# Mutating a minibinder against a DUF3168 domain-containing protein

The target is a DUF3168 domain-containing protein from Bacillota.

Target sequence: MLIDDIATYLAAGGLGAVGVDILKGRMPDQPDNMLVLYPTGGYPPDPVLPDVHLTVQVRVRDKSYSQAHLRIWQAFNLLDRPGNRLVVVDGRKMVVQALQPPFFLEQDGNGRFSFVFNISARTRRD

Starting binder sequence: MSEEEEERLIRKLKRRMKRLEEELERLFEKFDNGEDTETIRRELKEHKNELWEIKLDMEAYFGDFYDDSNKDVKKDFKRLYKLVLKLSKLLKKR

The two are predicted to dock like this:
Amino acid sequence: MLIDDIATYLAAGGLGAVGVDILKGRMPDQPDNMLVLYPTGGYPPDPVLPDVHLTVQVRVRDKSYSQAHLRIWQAFNLLDRPGNRLVVVDGRKMVVQALQPPFFLEQDGNGRFSFVFNISARTRRD
Amino acid sequence: MSEEEEERLIRKLKRRMKRLEEELERLFEKFDNGEDTETIRRELKEHKNELWEIKLDMEAYFGDFYDDSNKDVKKDFKRLYKLVLKLSKLLKKR
């Protein structure tokens, strides 16, 4: 699954641990500080090539504004690499790029700060 | 230096696409000669995978934006895409 490979890549880049504070598809109340990947759809499948083109939202929450800001920008720098957009996880290739720079989303009812950005990713259709 | 690396990339992509075009032309000849449809389908699948690899390499370096400097590569890719589509449609009718 594409978001699994993105999570693995971010963990390898030092952004956290998958299943601990790098999560997929949900933002539970604990831990306070986390990075979450949300699949947000994408584009119609290619009728000729085995190509999948998806979009994913990257979201960081932290009790500290400055730490949330730092962590979302670290994720952005790992996922938006002009001239070197190829990401390989366990022999699976994908091309990833950011759709915009990180931006502030909200402070929640428990005073935690969230930042987000979106990426596009291309991979092979099985 | 960056310009030099780009020129090498473009040459490599053009060589891969030229080889793929020759392979597709041979596959069209097999189709016209009435060779086994399932064998042709298997070979076409391999060519689809290579064309996808070429697309991925193009996007890894150039992103989703193409400009005048990579225009020829984009044009060659589109030609190969159309050939694969055409053969895919012909095989579906058989």

Every structure and binding effect described here was predicted by computation, not measured.

Trial 1. The starting design was the first template, meaning the best design so far, and received L51N, L56Y and Y81M. Binder L51 and Y81 had rested on target L49, with Y81 also touching V48 and hydrogen-bonding to D46, while L56 lay against target K93, V95 and R122. Predicted binding was far weaker. N51 only grazed L49, Y56 traded R122 for target L86, and M81 lost D46. Poorer coverage of the target's nonpolar loop residues may have contributed.

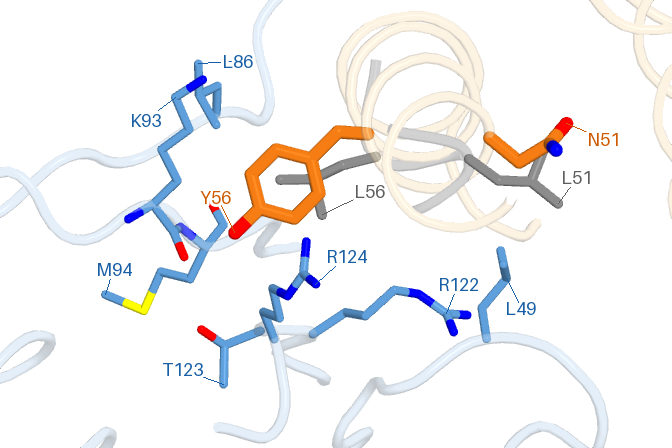
L56Y and L51N near target L49, L86, K93 and R122, with old side chains gray, new ones orange and target residues blue. The close-ups each come from a single predicted structure, whose polar contacts are dashed; some don't hold up in repeat predictions, and the text doesn't count them.

Trial 2. Y61F, F62D and G63Q altered the end of helix 2 and the following loop, where the only firm contact was a hydrogen bond from the Y61 backbone to target R85. Predicted affinity was essentially unchanged, and the template stayed. That bond disappeared and the new side chains made at most glancing contact, suggesting that this stretch contributed little as it stood.

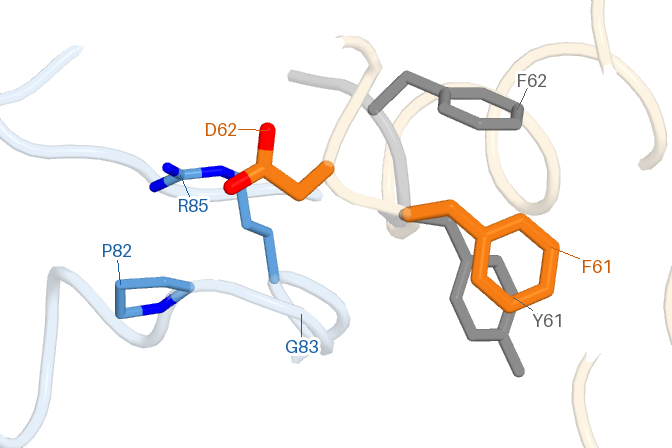
Y61F and F62D beside target P82, G83 and R85.

Trial 3. E53D, K55I and E59A changed helix 2 residues that formed salt bridges with target K93, D51 and R122, respectively. The variant was predicted to bind more weakly. D53 paired with target R124 instead, I55 made little contact, and A59 touched target V95. The small nonpolar contacts probably did not repay two lost charge pairs.

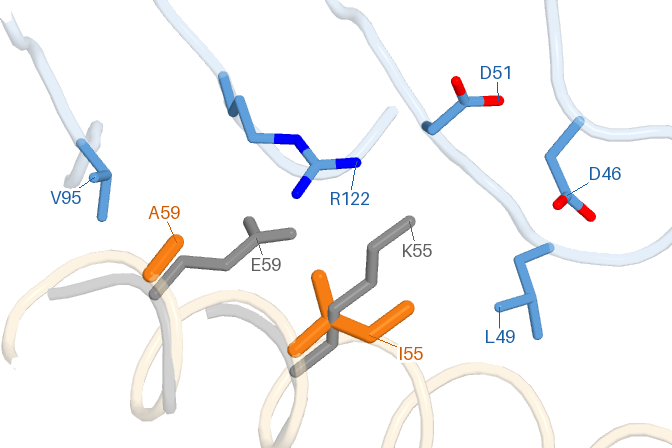
K55I and E59A with target L49, D51, V95 and R122.

Trial 4. W52V, G63E and Y81G removed two large aromatics and charged a peripheral loop position. Binder W52 had covered target P50, D51, T123 and R124, and Y81 had covered D46, V48 and L49. The combination was computed to be neutral and was not kept. V52 still reached P50, D51 and R124, whereas E63 and G81 only brushed the target. Tryptophan's bulk seemed dispensable at 52.

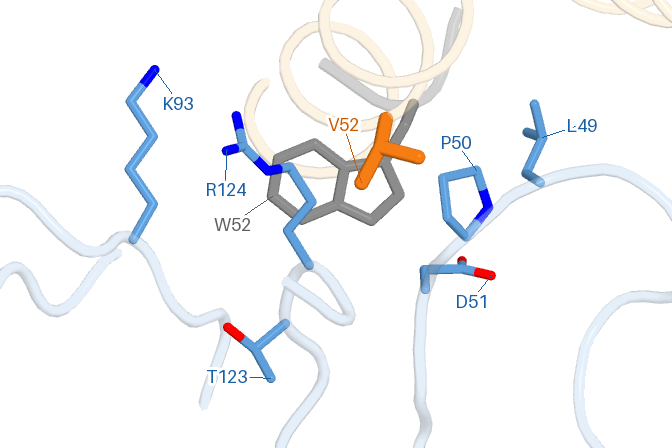
W52V among target L49, P50, D51, T123 and R124.

Trial 5. A60V, Y81L and V84I came next. Binder A60 sat against target L86 and hydrogen-bonded through its backbone to R85, while Y81 and V84, on helix 3, shared target V48. Predicted affinity was lower. V60 kept the backbone bonds and I84 kept V48, but L81 lost target D46. Since contacts were also gained, including V60 with target N84, they did not clearly explain the decline.

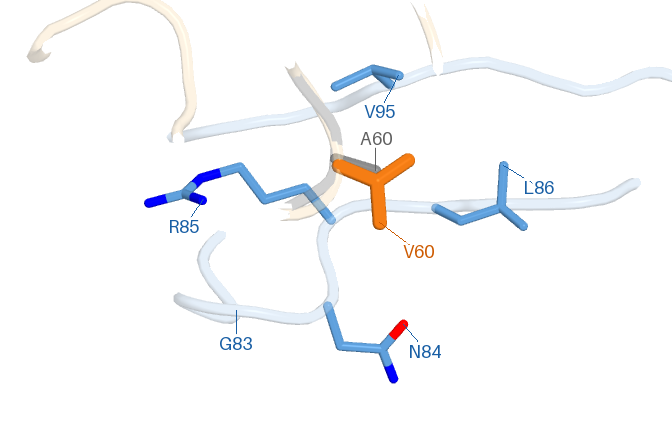
A60V next to target N84, R85 and L86.

Trial 6. A60H placed a ring where alanine had nestled against target R85 and L86. With it came G63E, near target R85 and Q97, and Y81G, at the target's D46–L49 loop. These mutations were expected to reduce affinity sharply, and no reliable bound arrangement emerged. The latter two had been tolerated alongside W52V in trial 4, so crowding by histidine was a plausible, unproven cause.

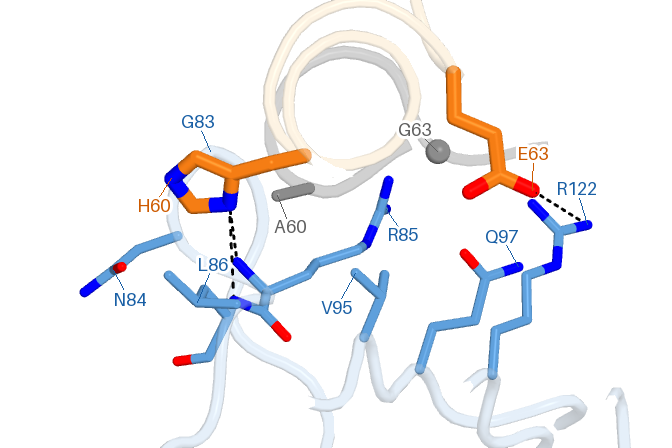
A60H and G63E with target R85, L86, Q97 and R122.

Trial 7. K55G, V73I and Y81G removed the lysine paired with target D51, enlarged a residue outside the interface, and removed the tyrosine bonded to target D46. The variant was predicted to bind more weakly. G55 and I73 made no lasting contact, and G81 only skimmed target V48. Besides shedding contacts, two glycines may have loosened the helices.

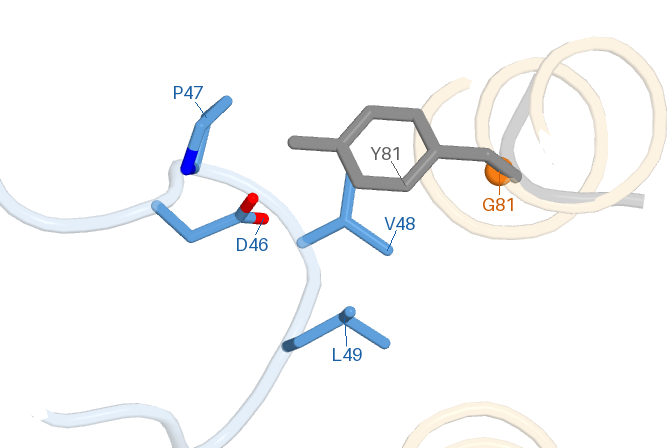
Y81G opposite target D46, P47, V48 and L49.

Trial 8. L51K, Y81F and L85I all changed residues facing target V48 or L49, with Y81 also bonded to D46. Predicted binding was much weaker, and the binder could not be placed with confidence. No contacts could be read, though a charged lysine would seem a poor partner for that leucine.

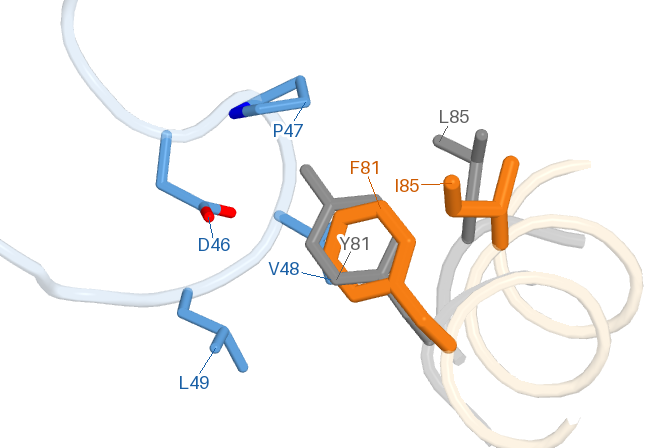
Y81F and L85I facing target D46, V48 and L49.

Trial 9. F77D, Y81A and L85E reworked helix 3, where F77 brushed target L49, Y81 spanned D46, V48 and L49, and L85 met V48. The set was computed to be unfavorable. D77 lost contact and A81 nearly did, while E85 stayed against V48. Carboxylates probably suited this nonpolar patch poorly, especially with the acidic D46 nearby.

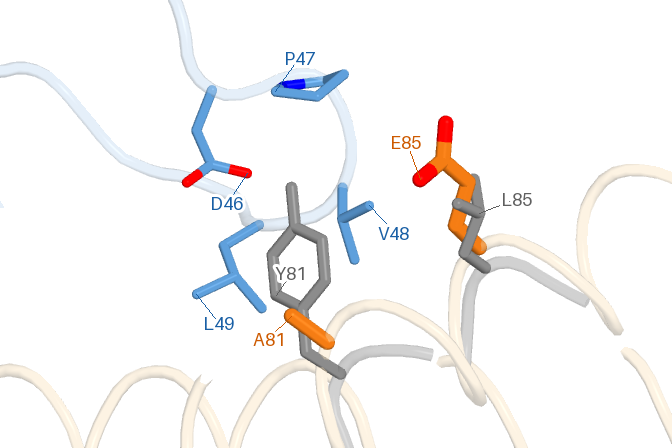
Y81A and L85E alongside target D46, V48 and L49.

Trial 10. E35D changed a loop residue outside the interface, while E53D and K55L changed the partners of target K93 and D51. Predicted affinity held level, so the template remained. D35 stayed clear, D53 kept the K93 salt bridge, and L55 leaned on target R122. Removing a positive charge near that arginine may have offset the lost pairing with D51.

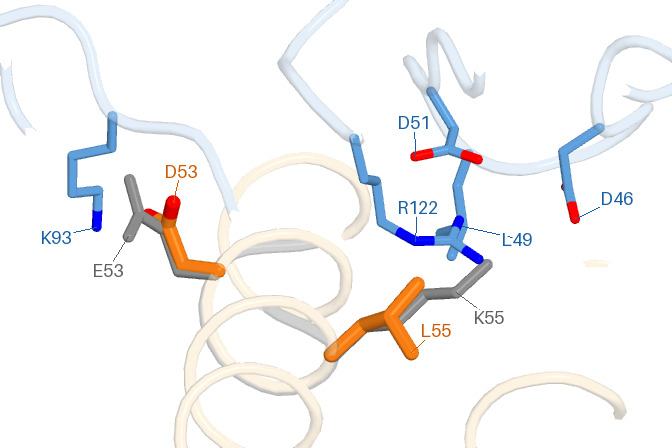
K55L and E53D near target D51, K93 and R122.

Trial 11. E53D and K55L, again at the partners of target K93 and D51, were joined by Y81R, at the partner of target D46. The variant was predicted to bind about as tightly as the template and was set aside. D53 lost contact and L55 again met target R122. R81 formed a salt bridge with D46 and touched target V48, apparently covering part of tyrosine's role.

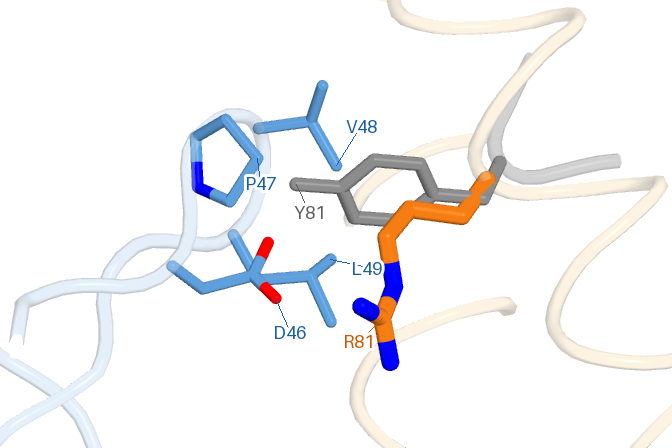
Y81R with target D46, V48 and L49.

Trial 12. E53D, E59L and G63Q replaced the glutamates paired with target K93 and R122 and a glycine that skimmed target R85 and Q97. Predicted binding was stronger, and this became the template. D53 formed a salt bridge with target R124, L59 lay against V95 and R122, and Q63 reached P82. Leucine plausibly covered the valine and the arginine's aliphatic stem better than alanine had in trial 3. E53D and G63Q had each appeared without a gain, pointing toward E59L without isolating it.

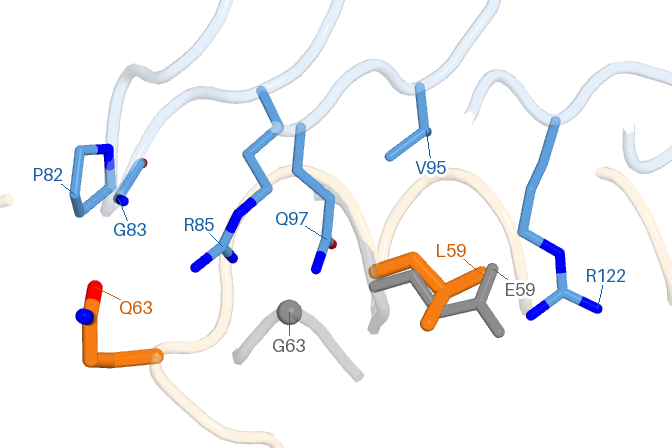
E59L and G63Q with target P82, R85, V95 and R122.

Trial 13. The new template received K48R, D64N and L85Y. Binder K48 had lain along target V48 and L49, L85 touched V48, and D64 now had no stable partner. The variant was predicted to bind more weakly. R48 made only fleeting contacts, N64 made none, and Y85 stayed on V48. The bulkier side chains may have fitted this loop less snugly.

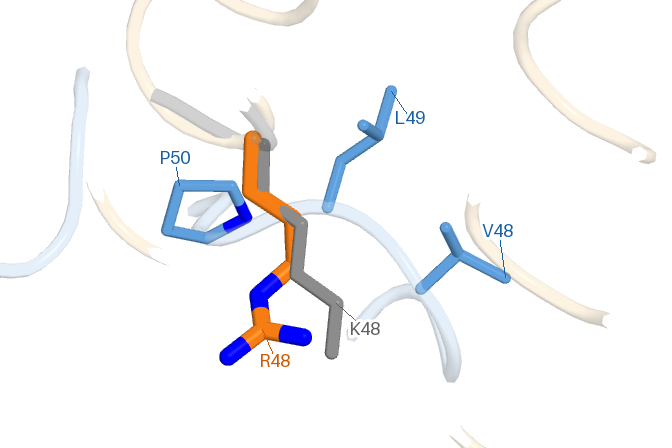
K48R beside target V48, L49 and P50.

Trial 14. E7R and D64N changed residues that were not engaging the target, while D57E lengthened the current partner of target K93. Predicted affinity was about the same, and the template stood. None of the new residues held a contact, so the K93 salt bridge appeared expendable here.

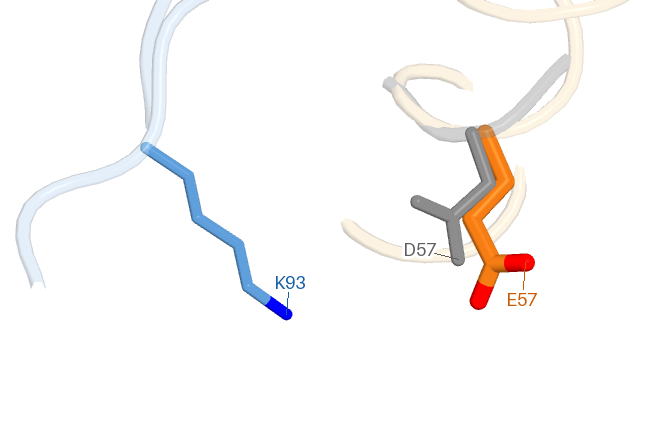
D57E and target K93.

Trial 15. L51A, D53E and A60S altered residues touching target L49, R124 and the R85–L86 stretch, respectively. They were expected to reduce affinity. A51 largely withdrew from L49, as did binder K48 and W52. E53 switched back to target K93, and S60 added hydrogen bonds to the target backbone. These polar gains apparently did not make up for the looser hold on L49 and R124.

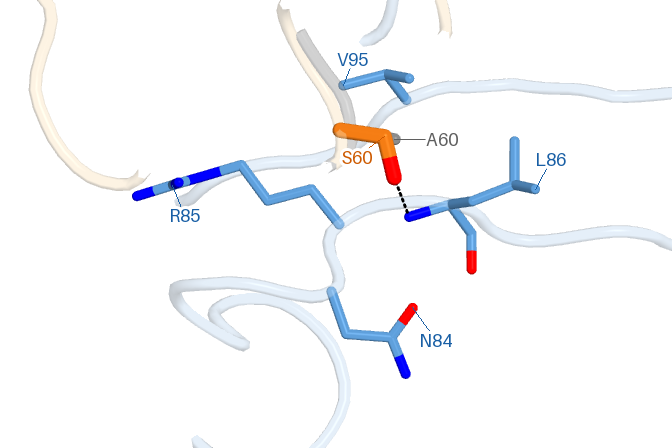
A60S against target N84, R85 and L86.

Trial 16. W52S, K55Q and V84L replaced a tryptophan spread across target L49–D51 and R122–R124, a lysine now without a partner, and a valine on target V48. The variant was predicted to bind more tightly and became the template. S52 retained P50 and R124, Q55 brushed L49 and R122, and L84 kept V48. Farther along, binder Q63 gained target R85 and Q97, and D64 gained P82. Less bulk at 52 and no positive charge near R122 may have let the helix settle better, though neither was tested alone.

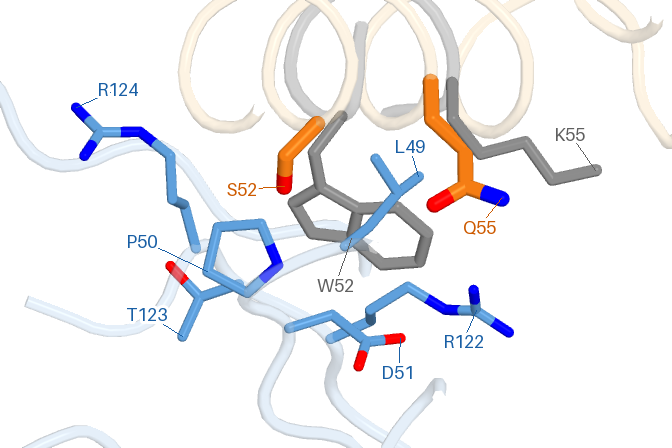
W52S and K55Q among target L49, P50, R122 and R124.

Trial 17. L51Q, L56Y and D57N were made in this template, where L51 touched target L49, L56 covered V95, R122 and T123, and D57 paired with K93. Predicted affinity was lower. Q51 kept L49, N57 lost its partner, and Y56 added hydrogen bonds to target D51 and the T123–R124 backbone. Binder L59, however, came off V95. Tyrosine may have displaced its neighbors, although, as in trial 1, leucine 51 was replaced too.

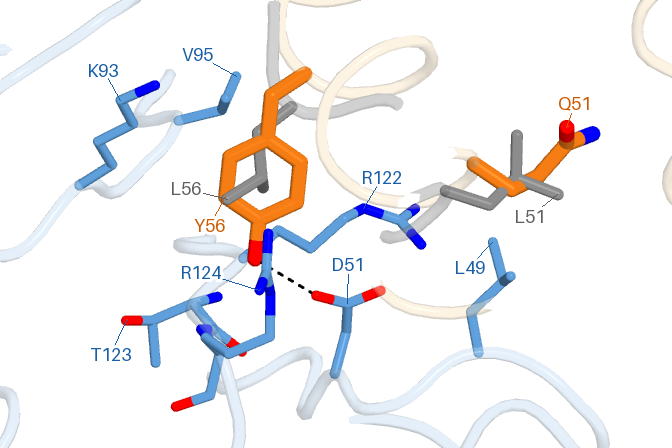
L56Y and L51Q with target L49, D51, V95 and R122–R124.

Trial 18. N49W and D53Y changed two residues against target R124, and D64R reversed a charge now paired with target R85. The set was computed to be strongly unfavorable. Both aromatics touched R124, but its salt bridge was gone. R64 lost contact, and binder Q63 let go of target R85 and Q97. Removing acidic partners from two arginines was a likely cause.

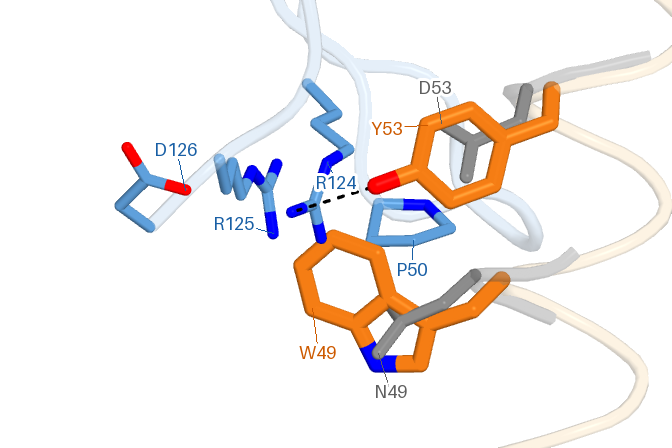
N49W and D53Y near target P50 and R124.

The best design came from trial 16. It carried W52S, E53D, K55Q, E59L, G63Q and V84L, had a confidently modelled interface, and was predicted to bind far more tightly than the starting design.

Final binder sequence: MSEEEEERLIRKLKRRMKRLEEELERLFEKFDNGEDTETIRRELKEHKNELSDIQLDMLAYFQDFYDDSNKDVKKDFKRLYKLLLKLSKLLKKR

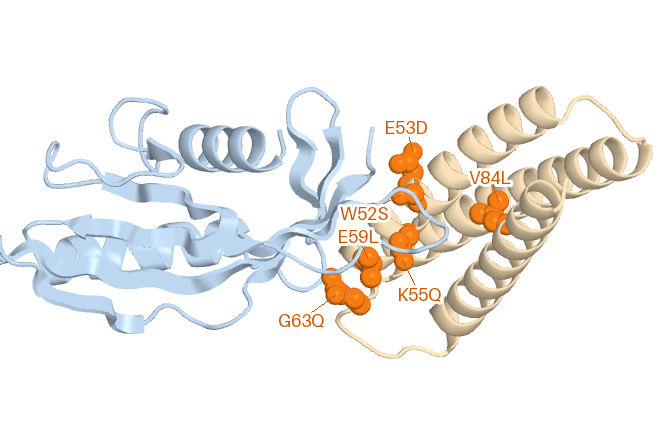
The final complex, with the target pale blue, the binder pale orange and side chains that differ from the start as orange spheres.

Although mutations were always tested in groups, the predictions favor nonpolar coverage of two target patches. Binder L51, F77, Y81, L84 and L85 covered target V48 and L49, while binder L56 and L59 covered target V95 and the stem of R122. Around these, they favor aspartates at binder 53 and 64 to pair with target R124 and R85, and glutamine at 63 to bond with target Q97. Alanine suited position 60, whose backbone met target R85, and a small residue at 52 and a neutral one at 55 were sufficient. Position 81 could sometimes change without a predicted penalty, but no such variant improved on tyrosine.

The predictions argue against replacing L51 or L85, enlarging A60, putting tyrosine at 56, placing acids against the target's V48–L49 patch, and removing the acids from both of its flanking arginines, R85 and R124.